Nanobody substitutions against a Polaribacter HPt domain

The binder covered a mostly helical surface of an HPt domain-containing protein from Polaribacter, where aromatic and aliphatic side chains lay among serines and a few acidic residues.

Target sequence: MQIENILTSEVVDLTSLKSFFSSDKDSLIQLVTVYLSDTKPRLALLKKSMDNVNYEEVRSICHFLKSSLGLMGVSCLEEITSLEKRAQNLDPEPIINERLQPITKVLDESIVEYQRILDQLQAL

Starting nanobody: QVQLQESGGGLVQAGGSLRLSCAASGNTERIDVMGWYRQAPGKEREFVAGIYETLRLYADSVKGRFTISRDNAKNTVYLQMNSLKPEDTAVYYCAALNSLRNPIYWGQGTQVTVSS

In silico complex, binder last:
Amino acid sequence: MQIENILTSEVVDLTSLKSFFSSDKDSLIQLVTVYLSDTKPRLALLKKSMDNVNYEEVRSICHFLKSSLGLMGVSCLEEITSLEKRAQNLDPEPIINERLQPITKVLDESIVEYQRILDQLQAL
Amino acid sequence: QVQLQESGGGLVQAGGSLRLSCAASGNTERIDVMGWYRQAPGKEREFVAGIYETLRLYADSVKGRFTISRDNAKNTVYLQMNSLKPEDTAVYYCAALNSLRNPIYWGQGTQVTVSS
Repeated sequence: MQIENILTSEVVDLTSLKSFFSSDKDSLIQLVTVYLSDTKPRLALLKKSMDNVNYEEVRSICHFLKSSLGLMGVSCLEEITSLEKRAQNLDPEPIINERLQPITKVLDESIVEYQRILDQLQAL
Repeated sequence: QVQLQESGGGLVQAGGSLRLSCAASGNTERIDVMGWYRQAPGKEREFVAGIYETLRLYADSVKGRFTISRDNAKNTVYLQMNSLKPEDTAVYYCAALNSLRNPIYWGQGTQVTVSS
């Protein structure tokens, strides 16, 4: 299976990765590996905040994730940016929780998809 | 909207070193990745090295010999090229990716020639 066939998805927009890294399997593996290792534990913390909001933690995670979501084509950059500001402003917990739900779902889906992509890249 | 200016190319003997620089100017706020490609005569442009936040990425052919680094205050990336080989001879292009807009921005290129 060629890299071009592996870099296909209905879940994440792979355009940036394909345009910059399509000829370099090892760089793609490193980039996807870093995304997964950075995002999985932070997603778990966001999910815990849905029970009892930790405002600074939510703000910090949103700030951190903004830089990777554009490159990795994960379709919640606007939502993450808005949630960062709402957490910084100490918006009421029900508002924070309402915003967290779609974000955590999109992040969950991206992790599943990038794990599939990583497994296929490593099998080459 | 983004301008990239390479410098530091030249002629060097095999085993020698060069340091390339690439300064970015213009609307640099949304640049996610910066790096280097090279193109030898009659060949396709190939990835050499890239930097994304703290992650540094290298093509297999240059690992251990080339080092990419970044000066965030100057919006400048560097490529330290050690143990140069004749097969490293190419035009080296600085590249920047704004993932929100998708086009890769390219510099004009700087020639690196490694003589035996």

All structures and binding outcomes here were computed, and none was checked by experiment. Numbering runs sequentially along each chain, without an antibody scheme. Substitutions are always in the binder, and each mutant was built on and compared with the current lead, initially the starting nanobody.

1. According to the prediction, Glu53→Leu + Leu97→Tyr + Ser99→Gly bound worse than the current lead. In the lead, CDR2 Glu53 hydrogen-bonded to target Ser67, CDR3 Leu97 lay against target Ser16 and Phe20, and Ser99 only grazed the surface. The mutant could not be placed reliably, so its contacts were unknown. Leucine cannot make that side-chain hydrogen bond and tyrosine needs more room than leucine, either of which may have mattered.

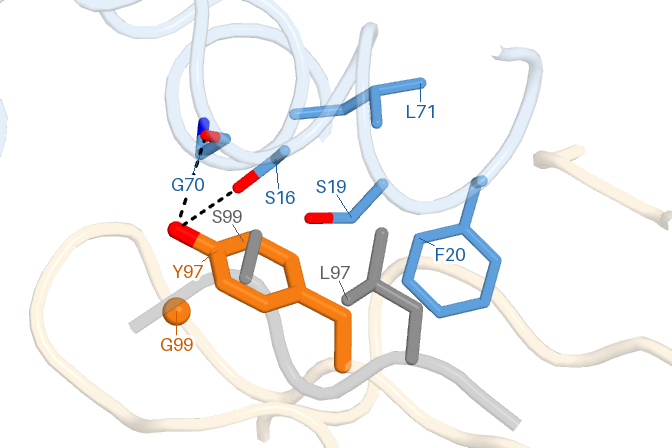
Leu97→Tyr and Ser99→Gly near target Ser16, Phe20 and Leu71, with old side chains in gray, new ones in orange and target residues in blue. Each close-up shows one of several predicted models, with close polar atoms joined by dashes; the description keeps to bonds found in a majority of the models.

2. Carrying Tyr52→Phe + Leu55→Phe, the binder formed a predicted interaction far weaker than that of the current lead. In CDR2, Tyr52 had packed against target Leu31, Ser68 and Leu71 and hydrogen-bonded to the backbone of Ser67 and Ser68. Leu55 had rested on target Gln30, Leu31 and Val34. No dependable pose emerged. The pair removed a polar group at 52 and added bulk at 55, and their effects could not be separated.

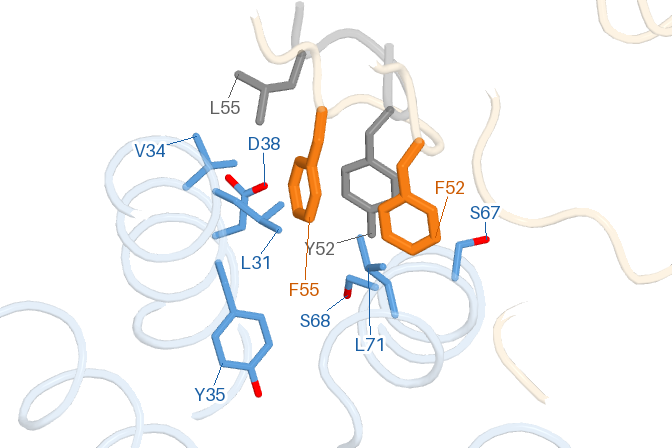
Tyr52→Phe and Leu55→Phe with target Leu31, Val34, Ser67, Ser68 and Leu71.

3. With the current lead as the baseline, Leu57→Ile + Leu97→Trp sharply lowered predicted affinity. CDR2 Leu57 had nestled among target Phe21, Ser27, Gln30 and Leu31. Isoleucine is just as hydrophobic but branches closer to the backbone, which might have spoiled that fit, while tryptophan might have crowded target Ser16 and Phe20. The mutant's placement was too uncertain to check either idea.

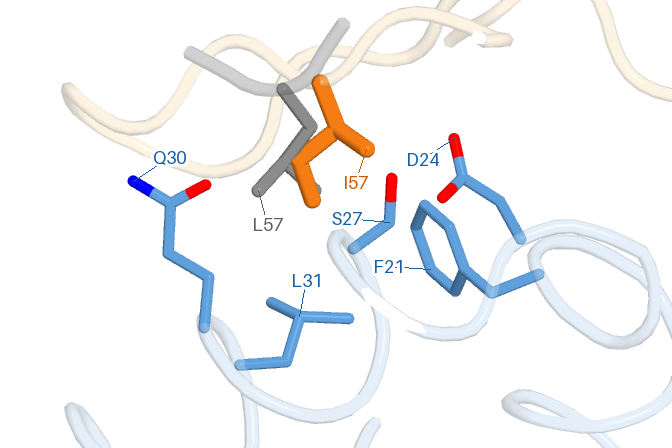
Leu57→Ile beside target Phe21, Ser27, Gln30 and Leu31.

4. A quick pass on Ser99→Arg + Leu100→Phe + Asn102→Leu suggested that the set hurt predicted binding. All three positions were in CDR3, where Leu100 had touched target Leu77, and Asn102 had met target Thr15 and hydrogen-bonded to Ser16. The model offered no trustworthy new contacts. Larger side chains at 99 and 100 may have been hard to accommodate, but that remained a guess.

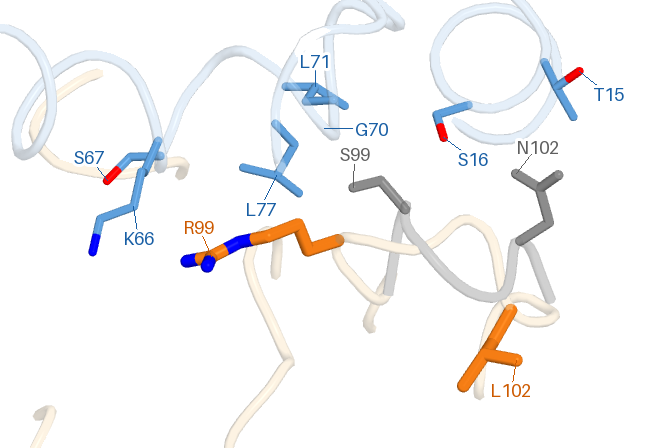
Ser99→Arg and Asn102→Leu near target Thr15, Ser16, Gly70 and Leu71.

5. When Leu57→Ile + Leu97→Ile was assessed, the binder fell far short of the current lead in the prediction. Both substitutions kept the size and hydrophobicity of leucines that had contacted the target, Leu57 around Phe21 and Leu31, and Leu97 at Ser16 and Phe20. Even so, no convincing pose was found. I inferred that shape mattered at one or both positions.

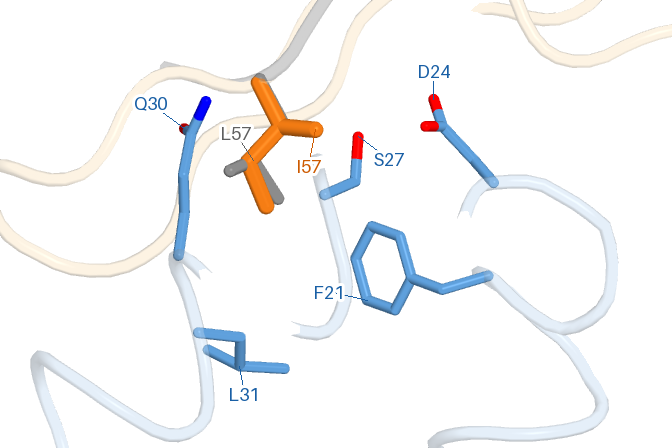
Leu57→Ile with target Phe21, Asp24, Ser27, Gln30 and Leu31.

6. Tyr52→Leu + Leu55→Val left the nanobody a weaker binder in the model, with no reliable placement. Leucine at 52 gave up the ring and hydroxyl that had faced target Ser67, Ser68 and Leu71. Valine shortened the side chain that had reached target Gln30, Leu31 and Val34. Poorer filling of this patch was a plausible cause.

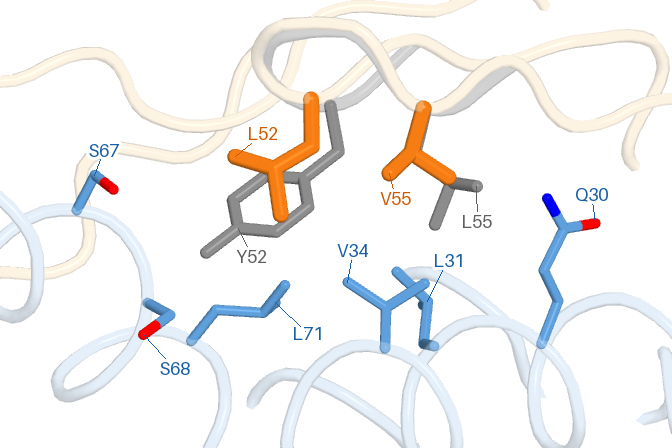
Tyr52→Leu and Leu55→Val near target Leu31, Val34, Ser68 and Leu71.

7. According to the prediction, Met34→Ile + Tyr52→His + Glu53→Asp bound better than the current lead, and it took over that role. His52 still packed against target Leu31 and Leu71 but lacked the tyrosine's backbone hydrogen bonds, so those were evidently dispensable. The shorter Asp53 only brushed target Ser67, and CDR1 Ile34 made no steady contact where methionine had grazed Phe20. Elsewhere, binder Val33 gained packing with target Phe21, and binder Phe47 with target Phe20. The binder may have settled more closely on these two rings, though no single substitution could be credited.

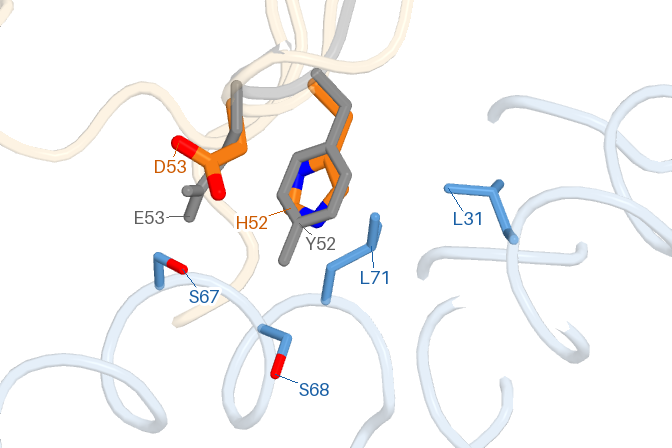
Tyr52→His and Glu53→Asp beside target Leu31, Ser67, Ser68 and Leu71.

8. Carrying His52→Phe + Ser99→Gly + Asn102→Lys, the binder was predicted to interact far more weakly than the current lead. In this lead, Ser99 hydrogen-bonded to the backbone of target Gly70 and Leu71, His52 lay against Leu31 and Leu71, and Asn102 still bonded to Ser16. The mutant had no well-defined pose. Glycine removed a hydroxyl and probably loosened CDR3, while phenylalanine removed the ring's polarity, so there were several candidate causes.

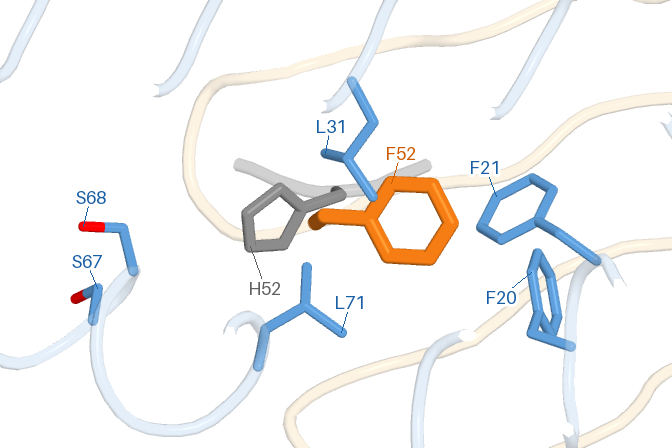
His52→Phe among target Leu31, Ser67, Ser68 and Leu71.

9. Relative to the current lead, Tyr58→Glu + Leu97→Ile + Asn102→His greatly reduced computed affinity. Ile97 retained leucine's contacts with target Ser16 and Phe20, and His102 stayed against Thr15 but lost the hydrogen bond to Ser16. Glu58 in CDR2 made no steady contact where tyrosine had skimmed target Asp24 and Ser27. The salt bridge from binder Lys63 to target Asp26 also disappeared. Extra negative charge near that acidic stretch may have been unfavorable, but the contacts did not fully explain so large a drop.

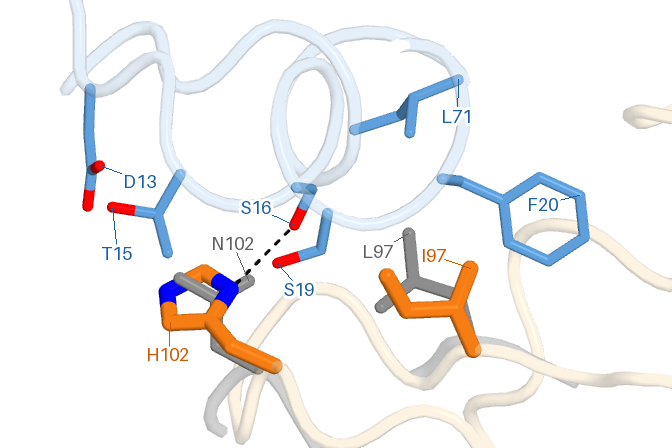
Leu97→Ile and Asn102→His near target Thr15, Ser16 and Phe20.

10. At first pass, Tyr58→Pro + Asn102→Ser seemed to help predicted binding, and this mutant became the current lead. Pro58 touched target Asp24 and Ser27 as lightly as tyrosine had, while Ser102 gave up the contacts with Thr15 and Ser16. The gains lay in the framework, where Tyr37 added a hydrogen bond to the backbone of target Ser19 and the Asp60 backbone bonded to target Asp24. A small shift in seating may have been responsible. Losing the Asn102 hydrogen bond thus seemed unlikely to explain the earlier drops by itself.

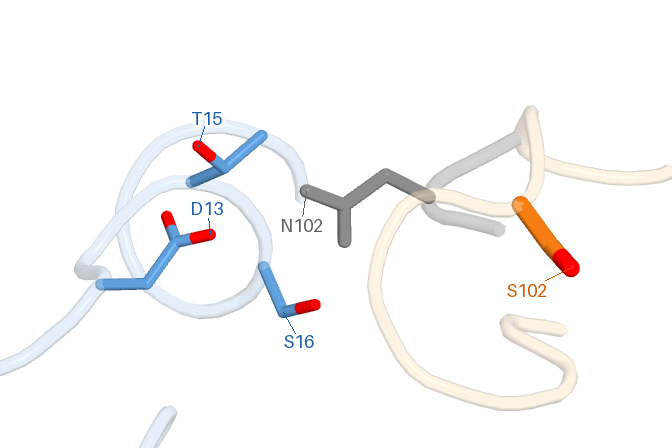
Asn102→Ser with target Asp13, Thr15 and Ser16.

11. Assessed with Asp32→Leu + Arg56→Pro + Leu100→Pro, the binder outperformed the current lead in the prediction and replaced it. All three positions had previously made only glancing contact. Now CDR1 Leu32 packed against target Leu71, the backbone at CDR2 Pro56 hydrogen-bonded to target Gln30, and CDR3 Pro100 lay on target Gly70. Leucine suited a hydrophobic neighbor better than aspartate, and the prolines may have steadied their loops.

   Binder Tyr37 also gained a hydrogen bond to target Ser22, while His52 packed against target Ser67 and Asp53 bonded to it. The predicted gain came despite losing Tyr37's packing with target Phe20, His52's with target Leu31, and the Lys63 salt bridge to target Asp26.

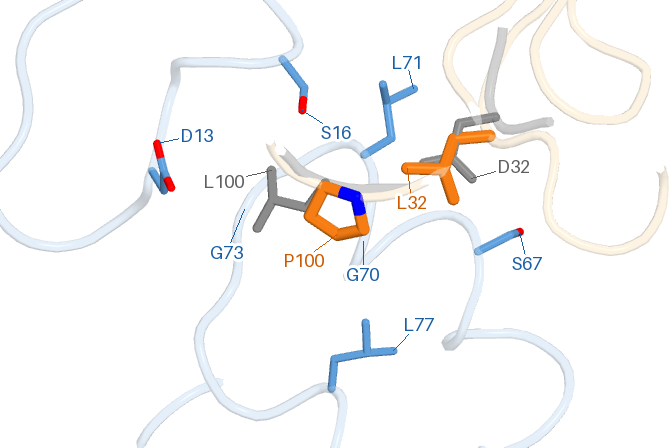
Leu100→Pro and Asp32→Leu near target Ser67, Gly70 and Leu71.

12. Gly35→Pro + Ala95→Met + Leu97→Trp left the nanobody a much weaker binder by prediction, without a credible pose. In the current lead, CDR1 Gly35 grazed target Phe20, CDR3 Ala95 packed against the same ring, and Leu97 touched target Ser16. The two small residues probably left room for Phe20 that larger ones would fill. Proline could also have distorted the strand at 35.

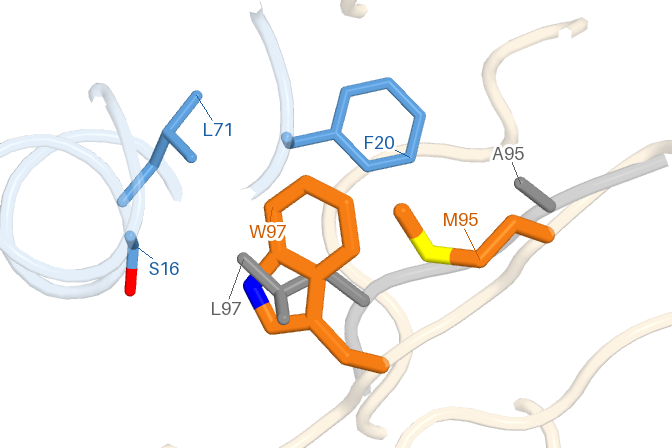
Leu97→Trp and Ala95→Met laid onto the earlier design's pose, with target Ser16, Phe20 and Leu71.

13. According to the prediction, Val33→Ala + Ile34→Leu + His52→Phe bound less well than the current lead. Ala33 kept target Phe20 and Phe21 but no longer reached Leu71, and position 34 remained marginal. Phe52 added target Leu31 and Ser68 to histidine's partners, and binder Phe47 traded target Phe20 for Ser22. The hydrogen bonds from binder Asp53 to target Ser67 and from the Pro56 backbone to target Gln30 both vanished. Broader packing at 52 apparently did not make up for those losses.

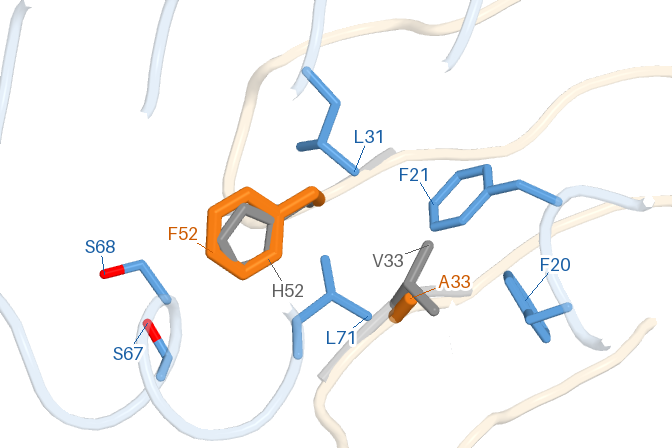
His52→Phe and Val33→Ala near target Phe20, Phe21, Leu31 and Leu71.

14. Carrying Gly35→Lys + Ala95→Ser, the binder formed a far weaker modelled interaction than the current lead. Both original residues had faced target Phe20, and the mutant could not be positioned with confidence. A long, charged lysine and an added hydroxyl were probably poor company for a phenyl ring in a tight space.

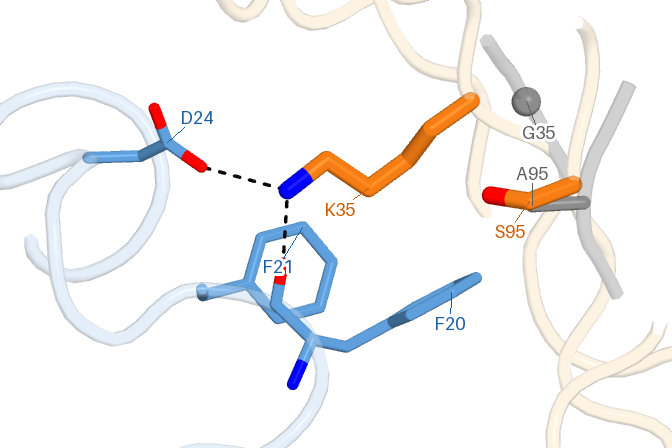
Gly35→Lys and Ala95→Ser with target Phe20, Phe21 and Asp24.

15. Taking the current lead as the baseline, Gly50→Asp + Leu57→Ile + Leu97→Pro cut predicted affinity steeply. CDR2 Gly50 had just reached target Phe20, so aspartate may have put a charge beside the ring. The other substitutions reshaped the leucines facing target Phe21 and Ser16. The pose was again unresolved, and because Leu57→Ile always came with a change at 97, its own cost remained unknown.

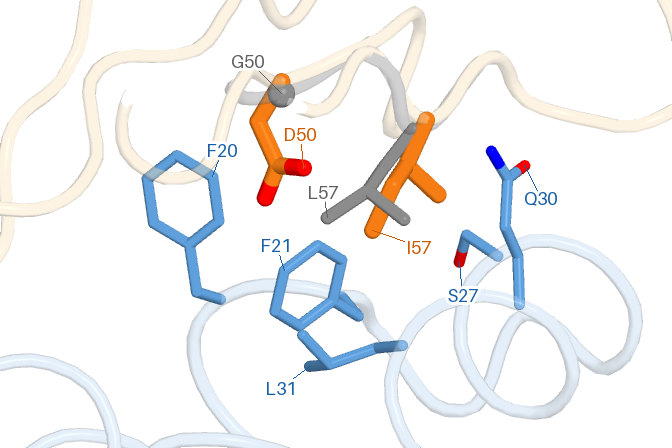
Leu57→Ile and Gly50→Asp laid onto the earlier design's pose, with target Phe20, Phe21, Gln30 and Leu31.

16. A quick look at Leu32→Ile + Ile34→Leu + Gly35→Gln indicated severe harm to predicted binding, and no reliable contacts could be read. Leu32 had packed against target Leu71, while Ile34 and Gly35 had only skimmed Phe20. Leu34 had been compatible with a defined pose in mutant 13, which pointed toward the other two. I suspected glutamine most, since every mutant replacing Gly35 had fared very poorly.

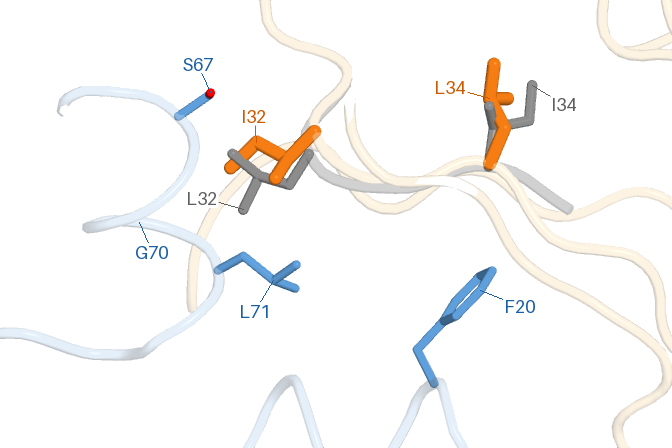
Leu32→Ile and Ile34→Leu laid onto the earlier design's pose, with target Phe20, Gly70 and Leu71.

17. Assessed with Leu55→Phe + Ala59→Gln + Ala95→Tyr, the binder badly underperformed the current lead in the prediction. Leu55 had fitted against target Gln30, Leu31 and Val34, Ala95 against Phe20, and CDR2 Ala59 had barely reached Asp24. All three side chains grew, and no stable placement was found. Crowding at 55 or 95 would have been consistent with mutants 2 and 12.

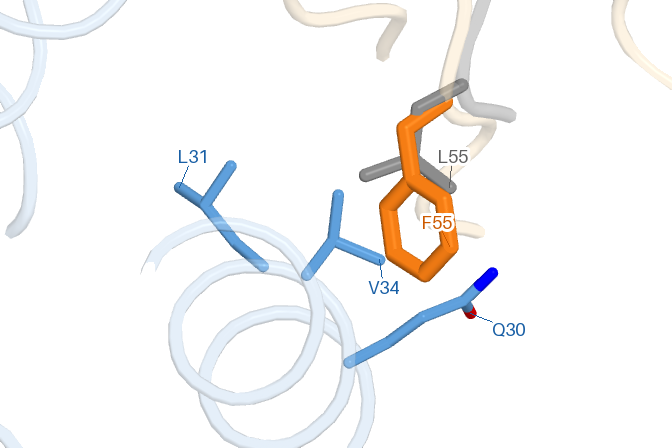
Leu55→Phe laid onto the earlier design's pose, with target Gln30, Leu31 and Val34.

The best design overall was mutant 11, which had a confidently modelled interface and was predicted to bind far better than the start. It carried Asp32→Leu + Met34→Ile + Tyr52→His + Glu53→Asp + Arg56→Pro + Tyr58→Pro + Leu100→Pro + Asn102→Ser.

Final sequence: QVQLQESGGGLVQAGGSLRLSCAASGNTERILVIGWYRQAPGKEREFVAGIHDTLPLPADSVKGRFTISRDNAKNTVYLQMNSLKPEDTAVYYCAALNSPRSPIYWGQGTQVTVSS

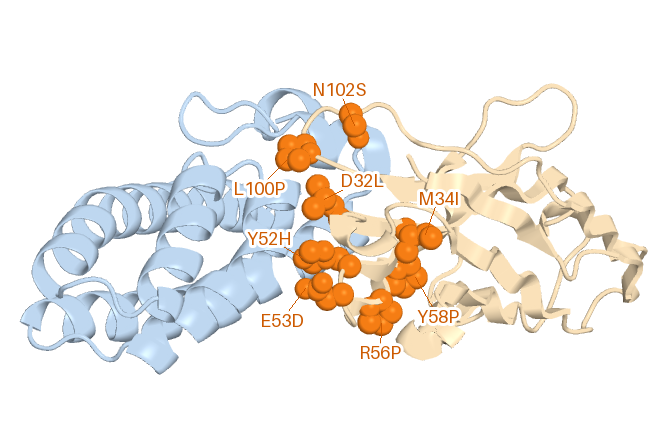
The whole final complex, with the target in pale blue, the binder in pale orange and side chains that differ from the start as orange spheres.

The predictions favored a close hydrophobic fit around target Phe20 and Phe21, supplied by binder Val33, Phe47, Ala95 and Ile104, with Gly35 and Gly50 leaving room. They also favored leucines at binder 55 and 57 against the target helix bearing Gln30 and Leu31, at 32 against Leu71, and at 97 against Ser16. The compact, polar His52 and Asp53 suited target Ser67, and prolines fitted at binder 56, 58 and 100. Polar anchors completed the interface: binder Tyr37 bonded to target Ser19, Phe20 and Ser22, while binder Arg101 formed a salt bridge with target Asp13 and hydrogen bonds with Thr15 and Ser16.

The modelling argued against bulk or charge beside target Phe20, phenylalanine at binder 52 or 55, and reshaping Leu57 or Leu97, even to isoleucine. Since every mutant combined substitutions, these preferences were inferred from combinations and were not established for any position alone.